Scientist: Which surface of the target does this nanobody cover?

Colleague: It lies across the N-terminal segment, neighbouring helices and the C-terminal loop of a DUF2795 domain-containing protein from Microbacterium. Every complex here is a computed model, and every binding outcome is a prediction rather than a measurement.

Scientist: The target sequence is MLLSPTLDRFLASMEYPALRDDLLREAAREGLCTEDRALLESLPEQSYSAAWHIRYRLGRAALAEAFESRKPVAA

The starting nanobody, numbered sequentially rather than by an antibody scheme, is QVQLVESGGGSVQAGGSLRLSCAASGVLFYVIRLGWFRQAPGKQREFVAAIITVEDSTYYADSVKGRFTITRDNAKNTMYLQMDSLKPEDTAVYYCNARKFLAPGKLPDYWGQGTQVTVSS

Folding the sequences together gives this model.
């Protein structure tokens, strides 16, 4: 999944290791938009060792939902 | 957040072709599916075709396989539906759709206003 440029830069600039709560606090302080913050809020409560770890988790979640979206759904 | 505008609808005789366009604008990050749906009078909206954007794969309803082709042009933020060998049963309002991923179970859909396709015998 392609992250917004703002979220991508945010993840690259964070100090690691970081807890989910550290990410959320810094995202609020830096004024990340509602969608970017919702993605961070969806992360499991754990310590994250680097930006790639967070990108991996978000990418896996998006891929899983994309596979579920292949099924036809009534409007 | 996402605005979708369909164009290219119209009237055509059976066996003819049309190409629909869907121009997308607004905040396009986190879109995981682009698609076409249609609704004939008195019927429920039904799935026609989709692109799963994270893997760039396409899917079609059985009723349109081999006749319709979905494509996109990422530079123009536009997707297309090429409709060939049209039948009267294809008569409907065609809607483009975008689905975002914001969280597990939070998958908002955005819809265009629709474009009419009419296929005469």
């Amino acid at each position: 999944m392609l992250l917004s440029p703002t979220l991508d830069r945010f993840l690259a600039s964070m100090e690691y290791p970081a807890l989910r709560d550290d990410l959320l606090r810094e995202a609020a302080r830096e004024g990340l938009c509602t969608e970017d913050r919702a993605l961070l809020e969806s992360l499991p409560e754990q310590s994250y060792s680097a930006a790639w770890h967070i990108r991996y988790r978000l990418g896996r979640a998006a891929l899983a939902e994309a596979f579920e979206s292949r099924k036809p759904v009534a409007a | 957040q996402v605005q979708l505008v369909e164009s290219g609808g119209g009237s055509v005789q059976a066996g003819g072709s049309l190409r629909l366009s869907c121009a997308a604008s607004g905040v396009l990050f986190y879109v995981i599916r682009l698609g076409w749906f249609r609704q004939a009078p008195g019927k429920q909206r039904e799935f026609v075709a989709a692109i799963i954007t994270v893997e760039d794969s396409t899917y079609y309803a059985d009723s349109v396989k081999g006749r319709f082709t979905i494509t996109r042009d990422n530079a123009k933020n536009t997707m297309y539906l090429q409709m060939d060998s049209l039948k009267p049963e294809d008569t409907a309002v065609y809607y483009c759709n975008a689905r975002k991923f914001l969280a597990p179970g939070k998958l908002p859909d955005y819809w265009g206003q629709g474009t009419q396709v009419t296929v005469s015998s």

Does Y30W+I52T+Y59F make it stick better? In CDR1, Tyr30 lies against target Met1, Leu3, Leu7, Glu35 and Leu39 and hydrogen-bonds to Ser4 and Asp36. In CDR2, Ile52 touches target Ala66 and Arg70, and Tyr59 hydrogen-bonds to that arginine.

Colleague: No, predicted binding is worse, so the start remains the running best. The mutant has no reliable pose. Losing both tyrosine hydroxyls could cost hydrogen bonds, but that is only an inference.

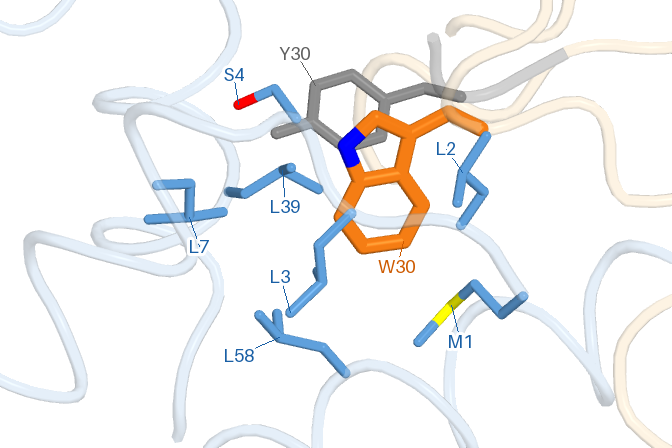
Y30W near target Met1, Leu3, Ser4 and Leu39, with the old side chain gray, the new one orange and target residues blue. Each close-up shows one of several predicted models, with close polar atoms joined by dashes; only those that persist from model to model count as bonds in the text.

Scientist: Estimate the effect of Y30R+L107F+P108I. In CDR3, Leu107 touches target Glu65, while Pro108 has no lasting contact.

Colleague: It likely improves binding and becomes the running best. The pose shifts. Arg30 forms a salt bridge with target Asp36 and backbone hydrogen bonds with Met1 and Leu2. Phe107 spreads over target Glu65, Glu68 and Arg70 through Pro72, while Ile108 only grazes the target. Binder Arg33 gains a hydrogen bond to target Ala66's backbone. Charge pairing and broader packing may both help, though the mutations share the credit.

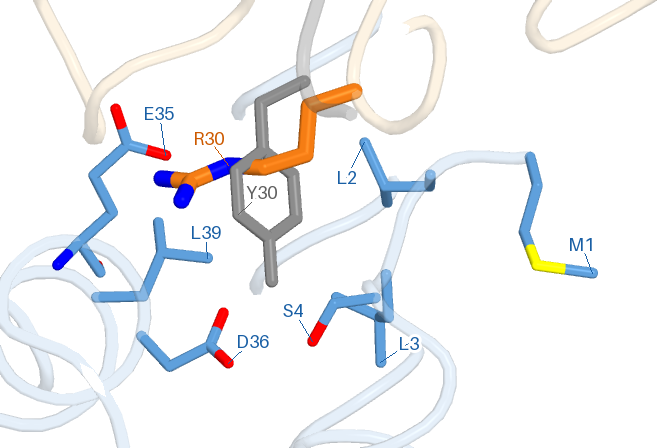
Y30R near target Met1, Leu2, Glu35 and Asp36.

Scientist: Would I32L+L102I+F107D be worth keeping? Ile32 in CDR1 rests on target Ala62, Glu65 and Ala66, Leu102 in CDR3 brushes target Leu39, and Phe107 covers the stretch you describe.

Colleague: No, predicted binding declines sharply, and no dependable pose emerges. Aspartate would replace a broad ring with a negative charge near target Glu65 and Glu68. Repulsion is plausible, although the other mutations may contribute.

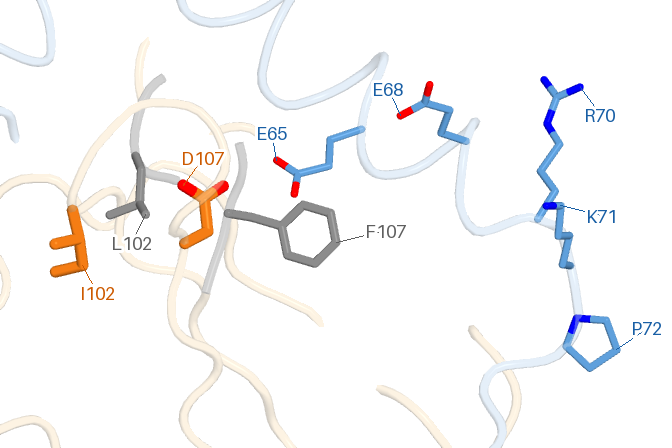
F107D and L102I, with target Glu65, Glu68 and Arg70 through Pro72.

Scientist: Does A103V strengthen binding? Ala103, in CDR3, hardly reaches target Leu39 and Glu65.

Colleague: Yes, predicted binding improves, and this becomes the running best. Val103 settles against target Ala38 and Leu39. Its extra methyl groups probably cover a hydrophobic patch that alanine is too short for. The gain comes even though binder Gly105 loses its backbone hydrogen bond to target Arg70.

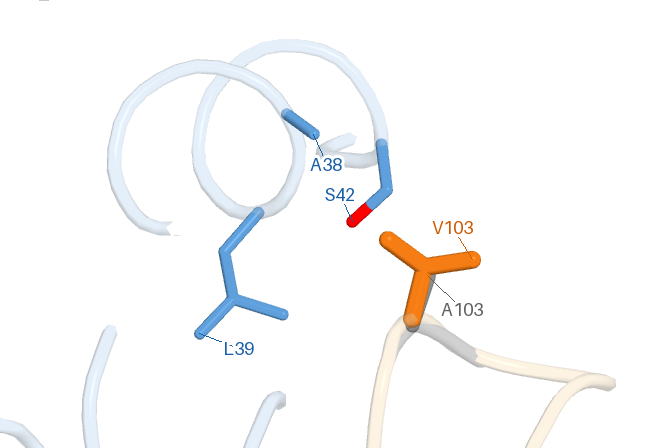
A103V beside target Ala38, Leu39 and Ser42.

Scientist: What do you expect from F29H+I32V+F107L? Phe29 in CDR1 covers target Met1, Leu3, Ser4 and Pro5. Ile32 keeps its contacts, and Phe107 now rests on target Glu65 and Glu68.

Colleague: It likely impairs binding severely. His29 loses target Met1 and Pro5, and Val32 loses target Glu65. Leu107 keeps both glutamates and adds target Pro72 and Val73. Thinner packing in CDR1 may be responsible, but no single mutation can be blamed.

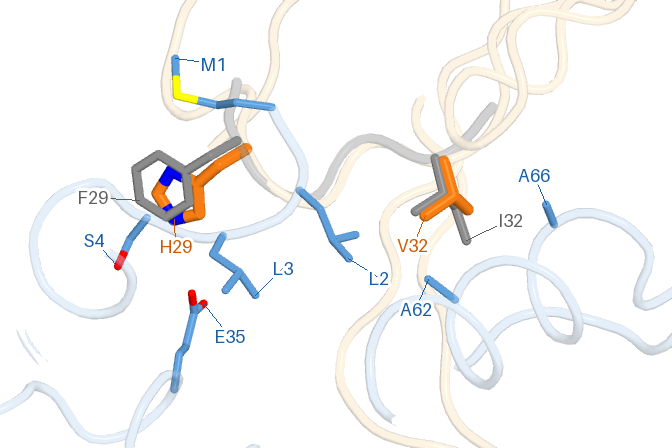
F29H and I32V, with target Met1 through Ser4, Ala62 and Ala66.

Scientist: Is L28N+F29I+L102M worth adopting? Leu28 in CDR1 skims target Met1, Phe29 covers the target's N-terminal segment, and Leu102 brushes target Leu39 and Val73.

Colleague: Yes, modelled binding improves, making this the running best. Ile29 touches target Met1 and Ser4, while Asn28 and Met102 stay marginal. Binder Arg30 moves its salt bridge from target Asp36 to Glu35, and Gly105 regains its hydrogen bond to target Arg70. The mutated residues add little contact, so the benefit may be indirect.

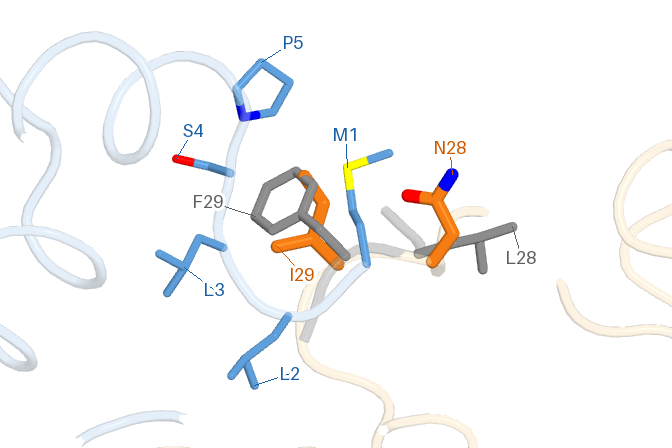
F29I and L28N beside target Met1 through Pro5.

Scientist: Does F101I give a tighter binder? Phe101 in CDR3 lies against target Leu39, Ala61, Ala62 and Glu65.

Colleague: No, it is predicted to bind worse. Ile101 keeps target Ala62 and Glu65 but loses Leu39 and Ala61. Binder Arg30 and Lys100 also lose their salt bridges to target Glu35. The ring probably spans the gap between helices in a way that a shorter, branched side chain cannot.

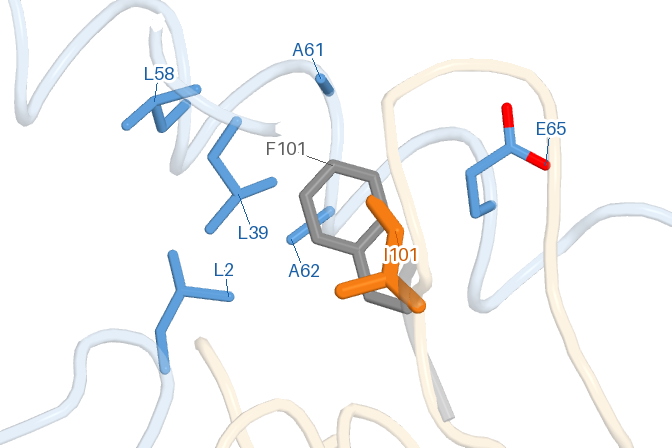
F101I among target Leu39, Ala61, Ala62 and Glu65.

Scientist: How would you rate R30Y+V103A+F107L, which restores starting residues? Arg30 pairs with target Glu35, Val103 touches target Ala38, Leu39 and Ser42, and Phe107 meets target Glu65, Glu68 and Arg70.

Colleague: It likely impairs binding greatly. Tyr30 recovers hydrogen bonds to target Ser4 and Asp36 but cannot form a salt bridge. Ala103 only skims target Ser42, and Leu107 holds just target Glu65. Tyrosine's extensive contacts apparently do not make up for the combined loss of charge pairing and CDR3 packing.

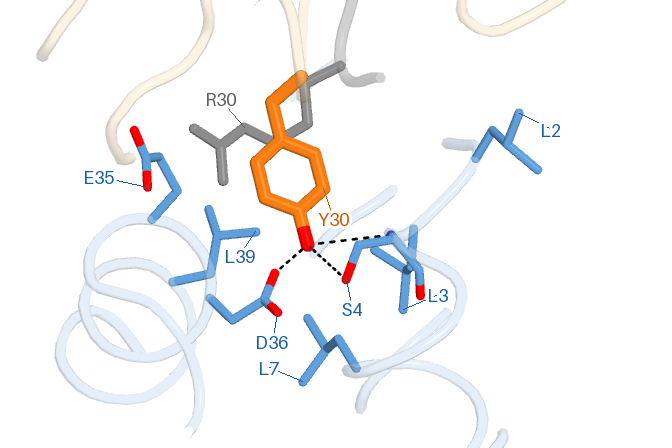
R30Y near target Leu3, Ser4, Glu35 and Asp36.

Scientist: Would N28V+R99N+G105Y be worth carrying forward? Asn28 grazes target Met1. In CDR3, Arg99 hydrogen-bonds to the backbone of target Glu65 and Glu68, and Gly105 uses its own backbone to bond with target Glu65 and Arg70.

Colleague: No, predicted binding falls steeply, with no trustworthy pose. Asparagine may be too short to replace arginine, and tyrosine may crowd a close backbone approach that glycine allows. These effects cannot be separated.

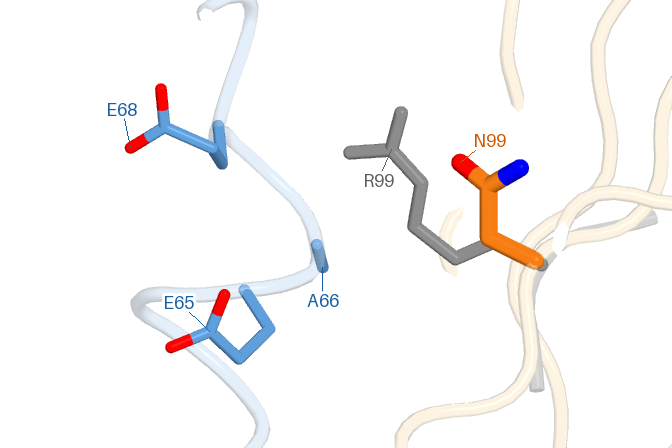
R99N laid onto the earlier design's pose, with target Glu65, Ala66 and Glu68.

Scientist: Does F107L alone improve the grip? Phe107 still meets target Glu65, Glu68 and Arg70.

Colleague: No, computed binding gets worse. Leu107 retains only target Glu65, and binder Arg30 switches its salt bridge back to target Asp36. A flat ring probably covers the aliphatic stems of those long, charged side chains better. The drop is smaller than with R30Y+V103A+F107L, suggesting that at least one of those other reversions also hurts.

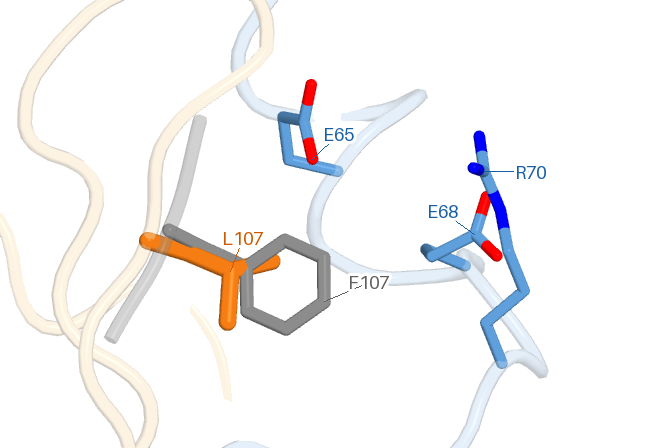
F107L beside target Glu65, Glu68 and Arg70.

Scientist: What is your estimate for N28S? Asn28 makes only glancing contact with target Met1.

Colleague: It likely maintains binding, and the running best keeps Asn28. Ser28 is just as peripheral, which may explain the tolerance. Binder Arg30 gains a salt bridge to target Asp36 while Arg33 loses its hydrogen bond to target Ala66, with little net effect.

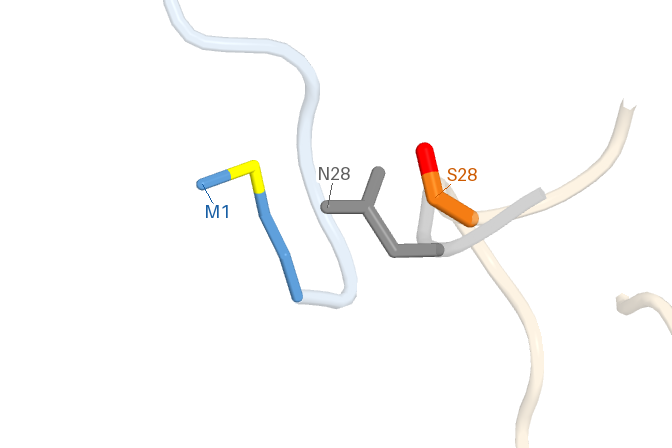
N28S beside target Met1.

Scientist: Is Y59K worth having? Tyr59 now rests against target Phe67.

Colleague: Not especially; predicted binding hardly changes, so Tyr59 stays. Lys59 scarcely reaches target Phe67, which suggests that this aromatic contact contributes little in the present pose.

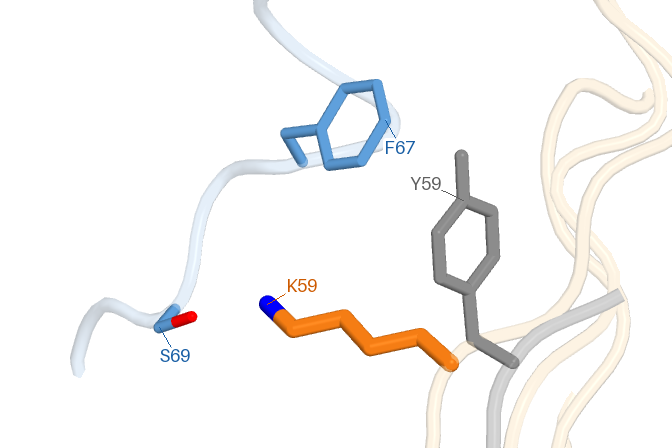
Y59K near target Phe67 and Ser69.

Scientist: Does I32S+G105V+D109E help it bind? Ile32 sits on target Ala62, Glu65 and Ala66, Gly105 bonds to target Glu65 and Arg70, and Asp109 in CDR3 has no persistent contact.

Colleague: No, predicted binding is far worse, and the model cannot place the binder with confidence. Serine would remove hydrophobic cover from the target alanines, and valine could distort the loop at the glycine. Either is plausible.

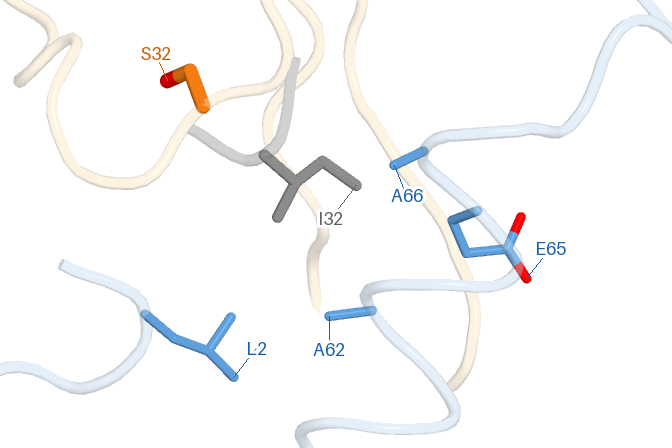
I32S laid onto the earlier design's pose, with target Ala62, Glu65 and Ala66.

Scientist: Which way does I29F+I52R+R99Y go? Ile29 touches target Met1 and Ser4, Ile52 lies on target Ala66 and Phe67, and Arg99 bonds to the target backbone at Glu65 and Glu68.

Colleague: It likely impairs binding heavily, and the pose is unresolved. Arg52 would bring charge onto a nonpolar patch, and Tyr99 lacks arginine's array of hydrogen-bond donors. Phe29 is compatible with a bound pose in earlier designs, so I suspect those two more.

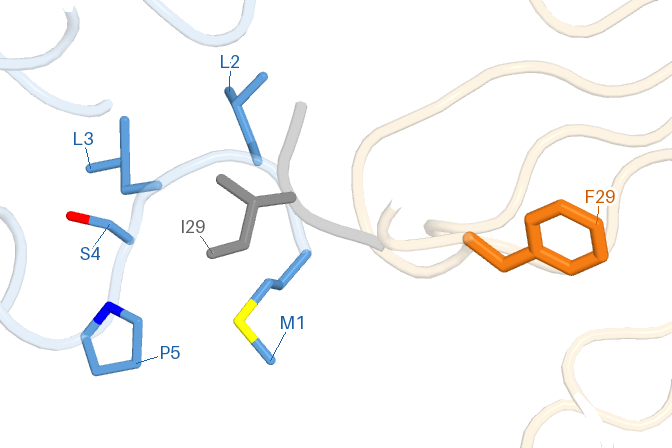
I29F laid onto the earlier design's pose, with target Met1 through Pro5.

Scientist: Should I29F+R30N+V103A be kept? Ile29 sits as before, Arg30 bonds to target Met1's backbone and pairs with Glu35, and Val103 covers target Ala38, Leu39 and Ser42.

Colleague: No, expected binding drops a long way. Phe29 lies on target Leu2, Leu3 and Ser4, but Asn30 and Ala103 make only faint contact. Binder Lys100 also loses its salt bridge to target Glu35. Releasing that glutamate and uncovering the neighbouring hydrophobic patch probably both matter.

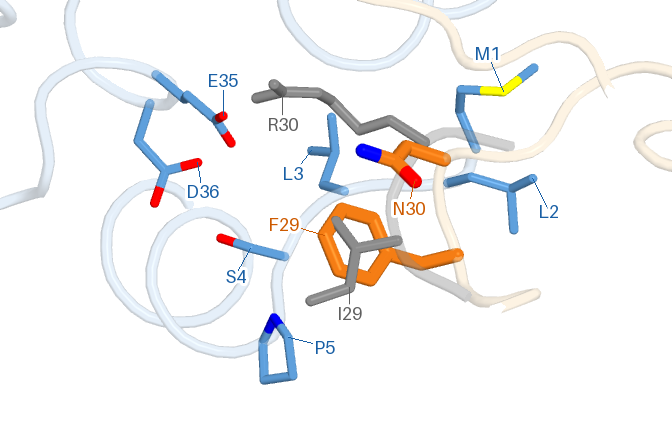
I29F and R30N, with target Met1 through Pro5, Glu35 and Asp36.

Scientist: Does I32F+R33F+V103M make it stick better? Ile32 and Val103 occupy their usual patches, and Arg33 in CDR1 hydrogen-bonds to target Ala66's backbone.

Colleague: No, predicted binding is much worse, without a credible pose. Larger side chains at binder positions 32 and 103 may overfill their sites, and a phenylalanine ring cannot donate arginine's hydrogen bond. The cause remains uncertain.

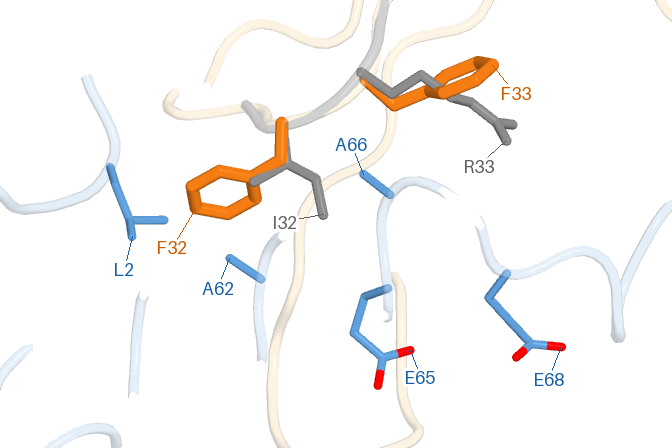
I32F and R33F laid onto the earlier design's pose, with target Ala62, Glu65, Ala66 and Glu68.

Scientist: Which design is best overall?

Colleague: The one carrying L28N+F29I+Y30R+L102M+A103V+L107F+P108I. It is predicted to bind far better than the start, with a confidently modelled interface. Its sequence is QVQLVESGGGSVQAGGSLRLSCAASGVNIRVIRLGWFRQAPGKQREFVAAIITVEDSTYYADSVKGRFTITRDNAKNTMYLQMDSLKPEDTAVYYCNARKFMVPGKFIDYWGQGTQVTVSS

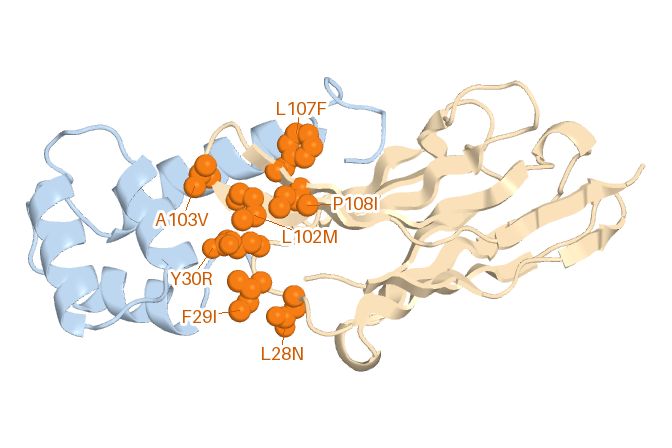
The final complex, with the target pale blue, the binder pale orange and side chains that differ from the start as orange spheres.

Scientist: So what does this target want from a binder?

Colleague: The predictions favor fitted hydrophobic packing, with positive charge beside it. Single mutations give the clearest evidence, all in CDR3: Phe101 spanning target Leu39 and the helix around Ala62, Val103 covering target Ala38 and Leu39, and Phe107 lying along target Glu65, Glu68 and Arg70. The smaller side chains tried there fare worse.

With less certainty, they favor binder Arg30 and Lys100 facing target Glu35, Ile29 by target Met1, and Ile32 and Ile52 around target Ala66. They also favor keeping Arg33 and Arg99 for hydrogen bonds to the target backbone, and glycine at binder position 105. Binder positions 28 and 59 look tolerant. Going by the combined mutants, the predictions argue against negative charge at binder position 107, bulk at 105, and polar or differently shaped replacements for Ile32.